# Swapping interface residues in an antibody Fv against glutamate–cysteine ligase

The target is glutamate–cysteine ligase from Eubacteriales, possibly just one domain of it: MIEYENYGKLESLAELENAIEMGLDIEFLLYDTRYNISWRDNKPFICECPEGVAKFFDTSELLLQRYEVGDNPLKSLWGDMKILSM

The starting Fv: VH: QVQLQESGPGLVKPSETLSVTCTVSGGSVSSKYTTNGWIRQPPGKGLEWIGSIYRNGNTYYNPSLKSRVTISVDTSKNQFSLKLSSVTAADTAVYYCARSTFRFSSFGFISIGLYFDHWGQGTLVTVSS VL: DIQMTQSPSTLSASVGDSVTITCRASQSIDDYLAWYQQKPGKAPKLLIYKADTLESGVPSRFSGSGSGTEFTLTISSLQPDDFATYYCQQADPRLPTFGQGTKLEIK

The two are predicted to dock like this:
């Protein structure tokens, strides 16, 4: 298990939505798994790093609503995200 | 330090397309933590946001102008541009280009919002026959 | 969209006075609010972001407060340079909106 002492915390779900919509390359830890959210071909995607397959969504809203970690949508987990870079 | 400067014709005829270009100096038009946008001000009136363009190419436009406005970036010239089609006298205004730089702390995010911290000097565009 | 309403529309004051300008949002914007100063013939200048945080280089006589729907800009000990028009702006990255402005005039 790698512990990161230098990470950011989101203040709200709106900050996550805004960061995605602004086109930032977001790397974060959630329950000790590393993820990347970014854009390709005008679609937002999320993948588990380094070997995960990118999952694409039509909108950032759909990404947040439909991508699940365990049985929970990412939208509900924003407070547990440890932001490594944006 | 980053500077923005608008350029374009001062006079546009009704029904034609208004076009203004913003040249960025002292930094990149596509800098990672910035958003570029256009704001206008009719003579003697308040500020109206026209639209913004993000690093990934996403654009957002004022709904009142959305059908007529296009914002684009030319990274090779370090510029971003505004086009507003089918203009009328109501589009007479000073046009400002502006930039918002995101605010971060060493231990987290400070609000990710549009805070326009750099502005061009503005250019008056008059719509008249 | 979120409408921003400033009051008063015009404010007369003397050098040395303290003044307060109010901005109201049509719905909660948390603390996502900016204040700008604009002098005739010049571009707006960012004074305050995130409701209460001074932009670098802005004098400490400027202060902002508020959250939710009610915000104030206070200028203490007015200087001649402070007579200008002031705008609030809610900072939604997808649809920012400005207040209509408050003109601060010398009495």
């Amino acid at each position: 298990m790698i512990e990161y002492e230098n990470y950011g915390k989101l203040e709200s779900l709106a900050e996550l939505e805004n960061a995605i919509e602004m086109g930032l390359d977001i790397e974060f830890l959630l329950y000790d798994t590393r993820y990347n959210i970014s854009w390709r071909d005008n679609k937002p995607f999320i993948c588990e790093c380094p070997e995960g397959v990118a999952k694409f969504f039509d909108t950032s809203e759909l990404l947040l609503q439909r991508y699940e970690v365990g049985d929970n949508p990412l939208k509900s987990l924003w407070g547990d995200m440890k932001i490594l870079s944006m | 330090q980053v500077q923005l400067q608008e350029s374009g014709p001062g006079l546009v005829k009704p029904s034609e397309t208004l076009s203004v270009t913003c040249t960025v100096s002292g930094g990149s038009v596509s800098s990672k933590y910035t958003t570029n946008g256009w704001i206008r001000q009719p003579p003697g009136k308040g500020l109206e946001w026209i639209g913004s363009i993000y690093r990934n190419g996403n654009t957002y436009y004022n709904p009142s102008l959305k059908s007529r406005v296009t914002i684009s970036v030319d990274t090779s010239k370090n510029q971003f541009s505004l086009k507003l089609s089918s203009v009328t006298a109501a589009d007479t205004a000073v046009y400002y280009c502006a930039r918002s730089t995101f605010r971060f702390s060493s231990f987290g995010f400070i609000s990710i919002g549009l805070y326009f911290d750099h502005w061009g000097q503005g250019t008056l565009v008059t719509v008249s026959s | 969209d979120i409408q921003m309403t400033q009051s008063p529309s015009t404010l007369s004051a003397s050098v040395g006075d303290s003044v307060t300008i109010t901005c109201r949002a049509s719905q909660s914007i948390d603390d996502y609010l900016a204040w700008y100063q604009q002098k005739p013939g010049k571009a707006p200048k960012l004074l305050i972001y995130k409701a209460d945080t001074l932009e670098s280089g802005v004098p400490s006589r400027f202060s902002g407060s508020g959250s939710g729907t009610e915000f104030t800009l206070t200028i203490s000990s007015l200087q001649p340079d402070d007579f200008a028009t002031y705008y609030c702006q809610q900072a939604d990255p997808r649809l920012p909106t400005f207040g209509q402005g408050t003109k601060l005039e010398i009495k």

HC and LC mark the antibody's heavy and light chains, and numbering is sequential along each chain. All structures and binding outcomes here are computed, not measured.

The site centres on a target helix presenting Ala14, Glu15, Glu17, Asn18, Ala19, Glu21 and Met22, with loop residues Glu11, Ser12, Leu24 and Met86 nearby. It mixes acidic and hydrophobic surface. At the start, HC Tyr54, HC Phe102, HC Ile112 and LC Pro93 gather around target Met22, while LC Lys50 forms a salt bridge with target Glu11. Each variant is built on the best design so far, which I call the template.

## HC Tyr54→Trp + LC Pro93→Tyr

I'd call HC Tyr54→Trp + LC Pro93→Tyr a predicted loser for binding the target. Both original residues rest against target Met22, and the proline also meets target Asn18. With the larger rings, the complex can't be modelled reliably. Crowding is plausible, but the two swaps can't be separated here. Neither is kept.

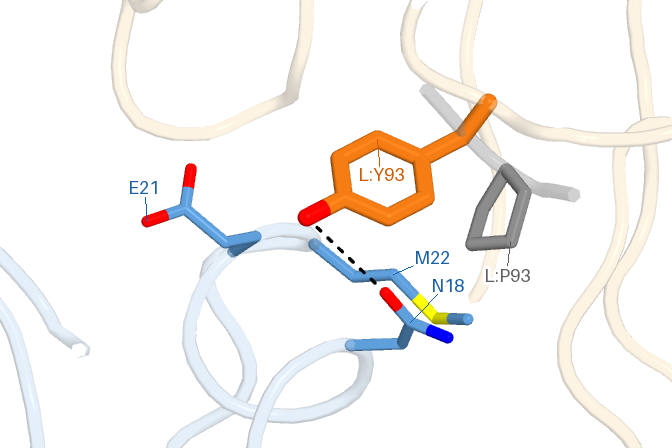
LC Pro93→Tyr with target Asn18, Glu21 and Met22, showing the old side chain in gray, the new in orange and target residues in blue. Here and below, any dashes link polar atoms that lie close in one sampled model; the description keeps to bonds found in a majority of the models.

## HC Phe102→Leu

Against the template, the HC Phe102→Leu variant wins on predicted affinity. In CDR-H3, the phenylalanine lies against target Met22 and Leu24, whereas leucine only grazes Leu24. Meanwhile LC Tyr32 gains contact with target Ala14 and a hydrogen bond to the target Glu15 backbone. My inference is that a smaller hydrophobe lets the Fv settle better along the helix. This becomes the template.

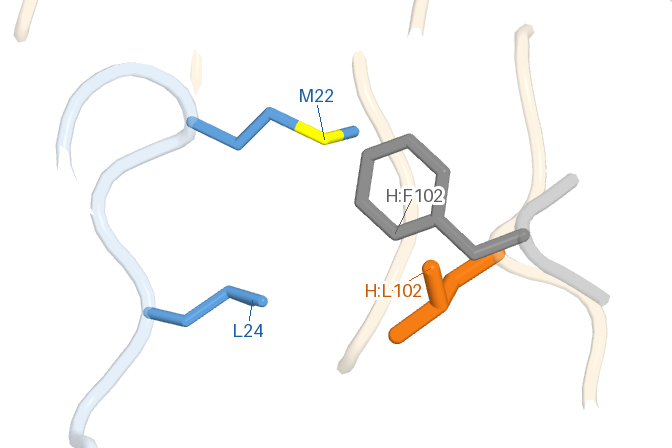
HC Phe102→Leu beside target Met22 and Leu24.

## LC Arg94→Ser

With LC Arg94→Ser, computed binding drops sharply. This CDR-L3 arginine lies along target Glu21 and forms a salt bridge with it. Serine has neither the reach nor the charge, which probably explains the loss, although the variant gives no trustworthy structure to check. Arginine stays.

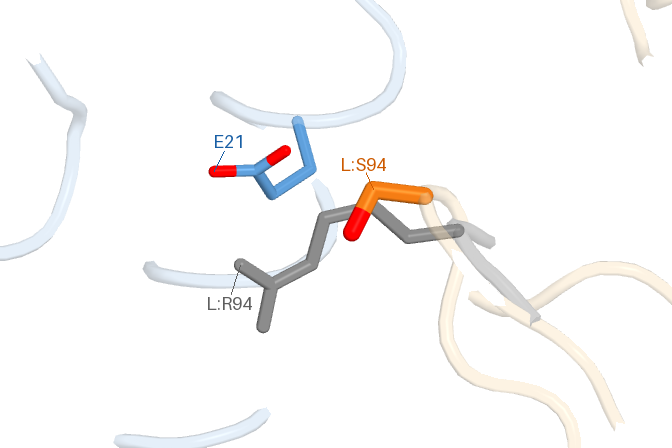
LC Arg94→Ser beside target Glu21.

## HC Gly113→Tyr

Predicted binding after HC Gly113→Tyr is far worse than the template's. The glycine, in CDR-H3, just brushes target Met22, and the tyrosine version has no dependable placement on the target. I suspect there is no room for a ring, or that the loop needs glycine's backbone freedom. The swap is dropped.

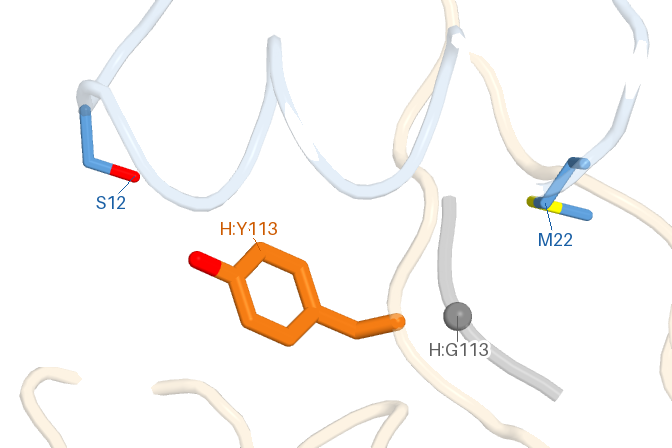
HC Gly113→Tyr with target Ser12 and Met22.

## HC Lys32→Val

I'd put HC Lys32→Val down as a loser for predicted binding. The CDR-H1 lysine makes only glancing contact with target Met86, and the valine complex is too uncertain to interpret. So slight a contact doesn't explain the result. The template keeps lysine.

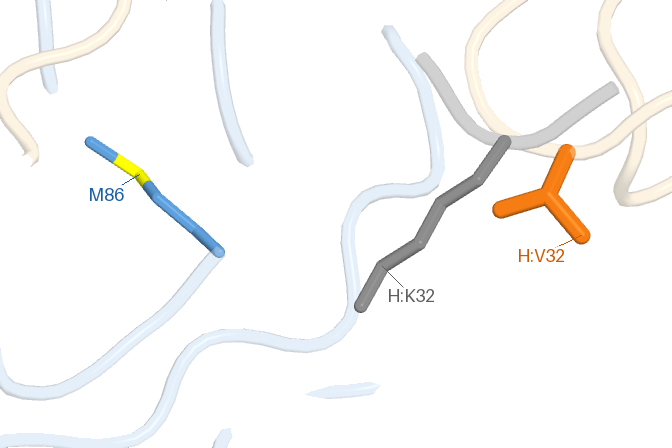
HC Lys32→Val near target Met86.

## LC Pro93→Thr

The LC Pro93→Thr variant loses to the template on computed affinity. Proline fits against target Asn18 and Met22, while threonine yields no convincing bound arrangement. Threonine is of similar size, so bulk is an unlikely cause. Proline's rigid, nonpolar ring may both shape CDR-L3 and suit the methionine, and it stays.

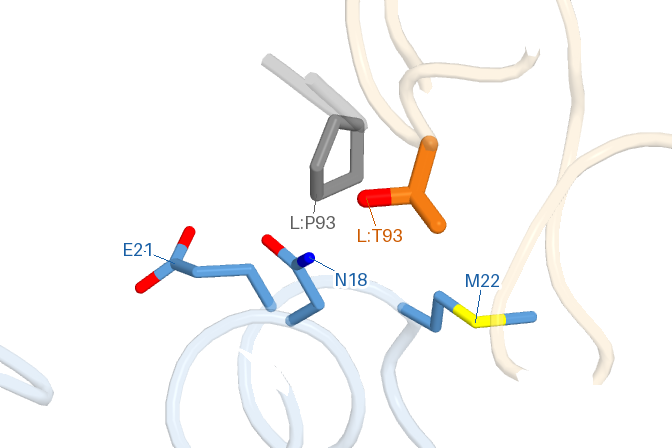
LC Pro93→Thr with target Asn18, Glu21 and Met22.

## HC Tyr54→Phe + LC Tyr32→Phe

Given HC Tyr54→Phe + LC Tyr32→Phe, modelled binding rises. Each swap removes a hydroxyl and keeps the ring. HC Phe54, in CDR-H2, still sits on target Met22. LC Phe32, in CDR-L1, still covers target Ala14 and Glu15, but gives up the Asn18 contact and the hydrogen bond to the Glu15 backbone.

Burying a hydroxyl means stripping water from it, so plain rings may be cheaper here. I can't credit either swap alone, and both enter the template.

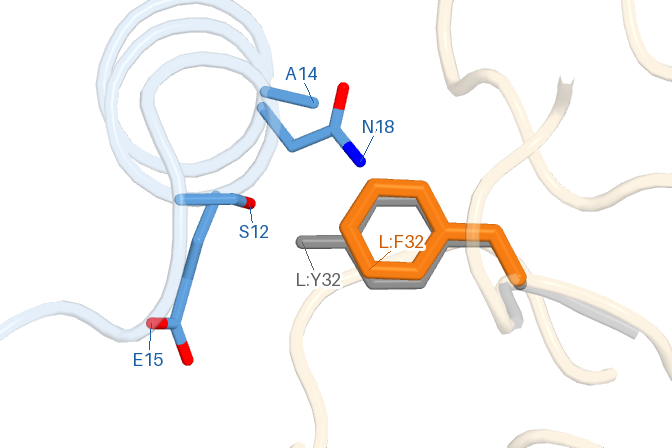
LC Tyr32→Phe with target Ser12, Ala14, Glu15 and Asn18.

## HC Gly113→Asp

After HC Gly113→Asp, binding is expected to be much weaker than the template's. Glycine lightly touches target Asn18 and Met22, and aspartate leaves the docking unresolved. An aromatic and a small acid both fare badly here, which suggests a need for glycine's size or flexibility. Glycine is retained.

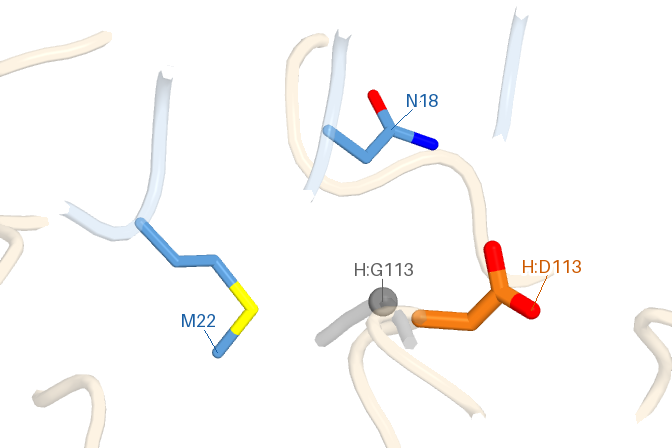
HC Gly113→Asp near target Asn18 and Met22.

## HC Ile112→Gly

I'd call HC Ile112→Gly a loser for modelled binding. This CDR-H3 isoleucine spans target Glu15, Asn18, Ala19 and Met86, and its backbone hydrogen-bonds to Asn18. Glycine merely skims target Asn18 and Met22. HC Phe109 picks up target Leu10 and HC Ile110 picks up target Met86, but these apparently can't replace the lost packing. Isoleucine stays.

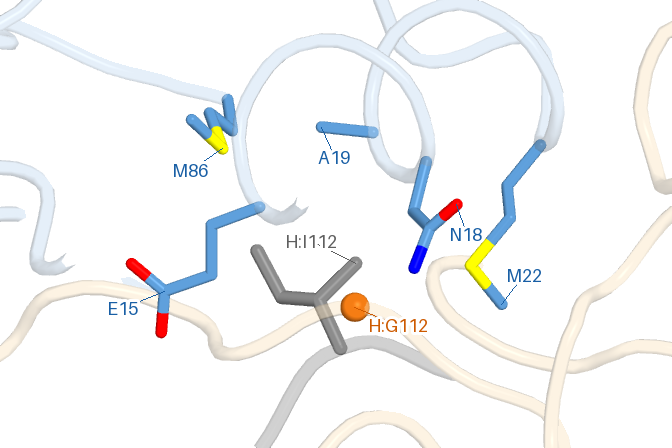
HC Ile112→Gly with target Glu15, Asn18, Ala19, Met22 and Met86.

## HC Tyr60→His

The HC Tyr60→His variant beats the template on predicted affinity. Both residues hydrogen-bond from CDR-H2 to target Glu21, so the contacts don't show why. The smaller, more polar imidazole may be an easier neighbour for a carboxylate. Histidine is carried forward.

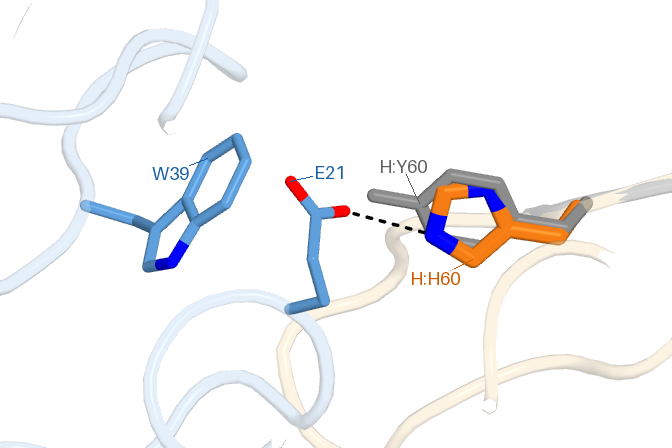
HC Tyr60→His with target Glu21 and Trp39.

## LC Asp31→Asn

With LC Asp31→Asn, computed binding stays about level. The CDR-L1 aspartate sits close to target Glu11, another negative charge, while neutral asparagine makes only faint contact with it. Removing that repulsion brings no clear benefit, perhaps because LC Lys50 already offsets the glutamate's charge. The template keeps aspartate.

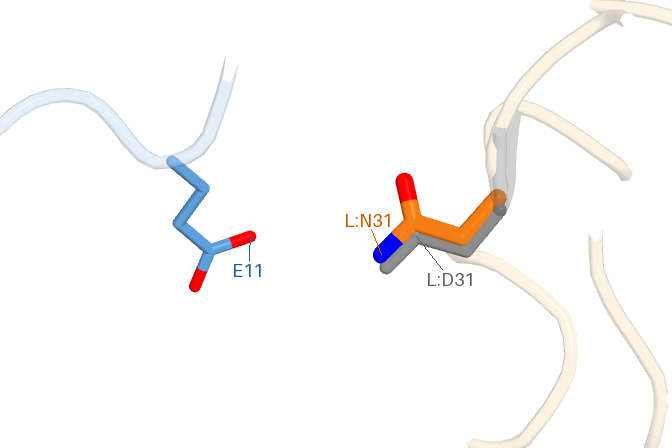
LC Asp31→Asn beside target Glu11.

## LC Asp30→Glu

Predicted binding after LC Asp30→Glu is better than the template's. Either acid hydrogen-bonds from CDR-L1 to target Ser12, so no new contact accounts for the gain. The extra methylene may let the carboxylate reach the serine with less strain. Glutamate joins the template.

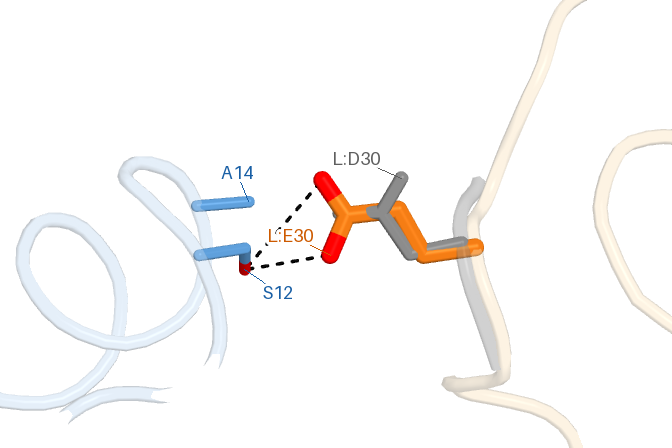
LC Asp30→Glu with target Ser12 and Ala14.

## LC Phe32→Ile

I'd count LC Phe32→Ile as a predicted loser for binding. Phenylalanine lies against target Ala14 and Glu15, whereas isoleucine scarcely reaches target Ala14 and Asn18. Hydrophobicity alone seems insufficient: a flat ring probably covers this part of the helix better than a short, branched chain. Phenylalanine stays.

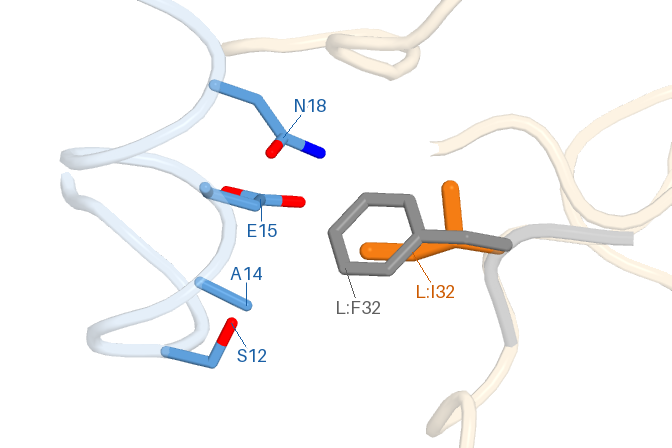
LC Phe32→Ile with target Ser12, Ala14, Glu15 and Asn18.

## HC Ser105→Thr

Against the template, the HC Ser105→Thr variant roughly ties on computed affinity. Neither residue keeps a consistent contact with the target from this part of CDR-H3, so the added methyl presumably has nothing to engage. The swap isn't kept.

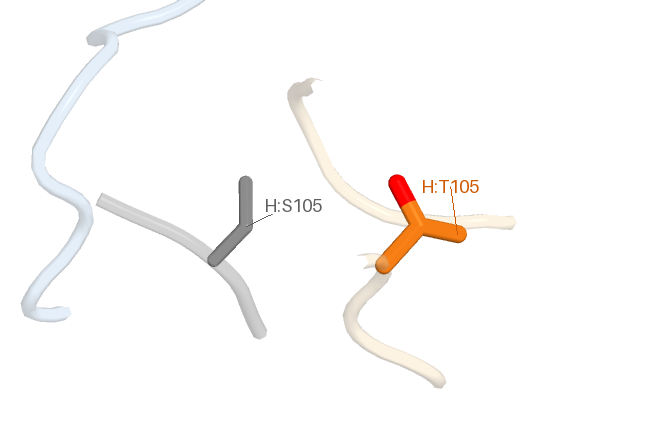
HC Ser105→Thr, with the old binder laid onto the new pose and no target residue close enough to draw.

## HC Ser106→His

Given HC Ser106→His, predicted binding is essentially unchanged. Histidine is larger and offers new hydrogen-bonding options, yet like serine it finds no lasting partner on the target. This stretch of CDR-H3 appears to lie outside the interface. Serine remains.

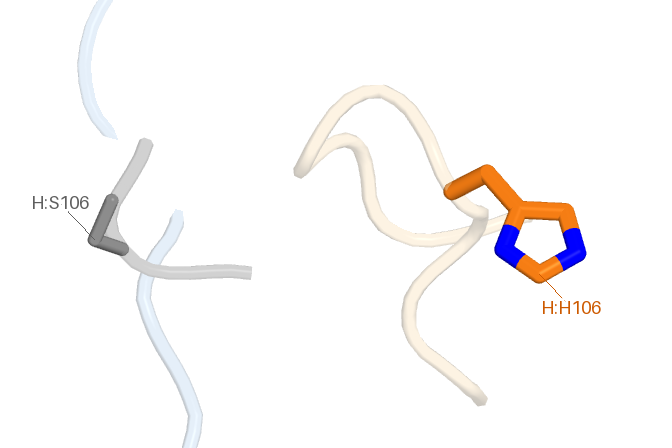
HC Ser106→His, with the old binder overlaid on the new pose and no target residue within drawing range.

## HC Tyr33→Ser

Modelled binding after HC Tyr33→Ser is on par with the template's. The CDR-H1 tyrosine leans on target Leu24 and Met86 and hydrogen-bonds to the Met86 backbone. Serine loses the packing but keeps such a bond.

Elsewhere, HC Phe109 gains target Gly8 and Ile83, HC Leu102 loses the contact it has with target Met22 in this template, and LC Arg94 loses a salt bridge to target Glu17. The gains and losses may cancel. Tyrosine stays.

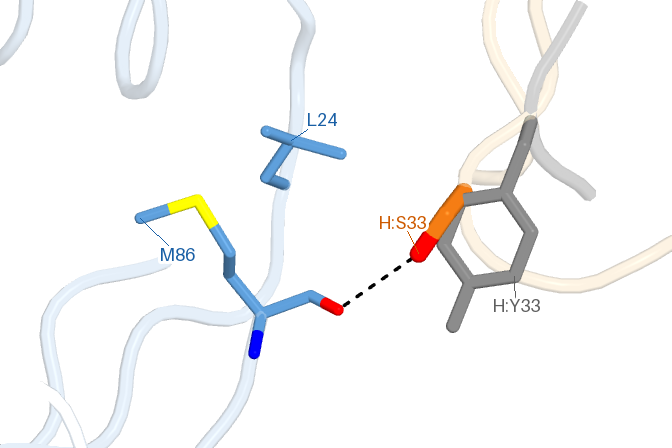
HC Tyr33→Ser beside target Leu24 and Met86.

## HC Tyr33→Ser + HC Ser100→Asn

I'd call HC Tyr33→Ser + HC Ser100→Asn neutral for predicted binding. This time HC Ser33 holds no stable target contact, and HC Ile112 loses target Met86. In CDR-H3, HC Asn100 just reaches target Met22, where serine had no regular partner. The tie suggests that these Met86 contacts are negotiable, though the asparagine could be compensating. Neither swap is adopted.

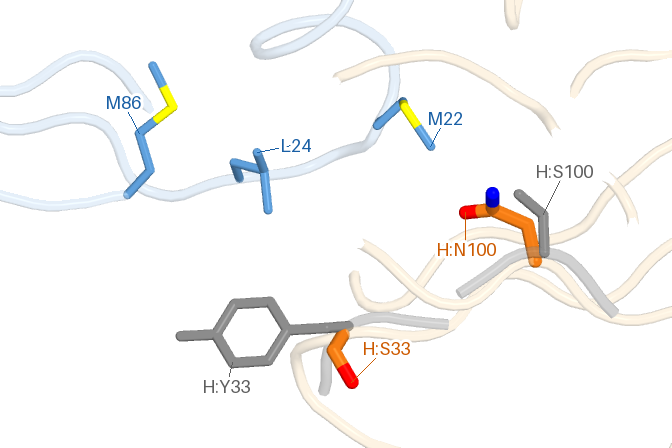
HC Tyr33→Ser + HC Ser100→Asn with target Met22, Leu24 and Met86.

## HC Ile112→Met

The HC Ile112→Met variant about ties with the template on predicted affinity. Methionine keeps isoleucine's contacts with target Glu15, Ala19 and Met86 and adds Leu24. At target Asn18, a hydrogen bond from the binder's backbone replaces packing, and HC Phe109 also gains target Ile83. Either sizeable hydrophobe seems able to fill the space that glycine leaves empty. Isoleucine is kept.

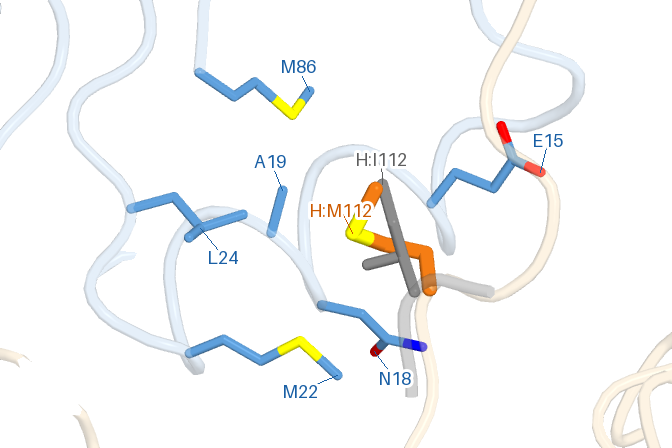
HC Ile112→Met with target Glu15, Asn18, Ala19, Met22, Leu24 and Met86.

## The final design

The best design carries HC Tyr54→Phe + HC Tyr60→His + HC Phe102→Leu + LC Asp30→Glu + LC Tyr32→Phe. It is predicted to bind far better than the starting Fv, and its interface is modelled with confidence.

Its sequence: VH: QVQLQESGPGLVKPSETLSVTCTVSGGSVSSKYTTNGWIRQPPGKGLEWIGSIFRNGNTHYNPSLKSRVTISVDTSKNQFSLKLSSVTAADTAVYYCARSTLRFSSFGFISIGLYFDHWGQGTLVTVSS VL: DIQMTQSPSTLSASVGDSVTITCRASQSIEDFLAWYQQKPGKAPKLLIYKADTLESGVPSRFSGSGSGTEFTLTISSLQPDDFATYYCQQADPRLPTFGQGTKLEIK

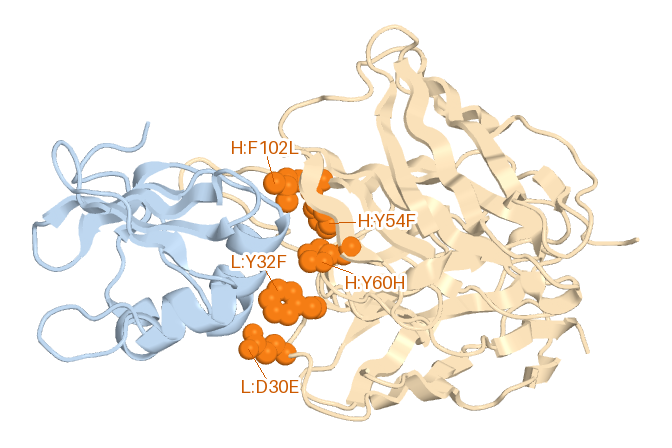
The whole final complex, with the target pale blue, the binder pale orange and side chains that differ from the start as orange spheres.

## What this target wants from a binder

Around target Ala19, Met22 and Leu24, the predictions favor well-fitted hydrophobes: leucine over phenylalanine at HC 102, and isoleucine or methionine at HC 112. Over target Ala14 and Glu15, they favor an aromatic ring at LC 32. Phenylalanine there and at HC 54, against target Met22, does better than tyrosine when the two are swapped together.

For the polar contacts, they favor LC Arg94 against target Glu17 and Glu21, HC His60 as a hydrogen-bond partner for target Glu21, and LC Glu30 for target Ser12. The salt bridge from LC Lys50 to target Glu11 is present in both the starting and final models, but no swap tests it.

The predictions argue against adding a side chain at HC Gly113, stripping the one at HC Ile112, losing the ring at LC 32, or replacing LC Pro93 or LC Arg94. Valine at HC 32 is also disfavored, for unclear reasons. The swaps tried at LC 31 and at HC 33, 100, 105 and 106 make little difference. Overall, the predicted gains come from modest changes in size or polarity at positions that already touch the target.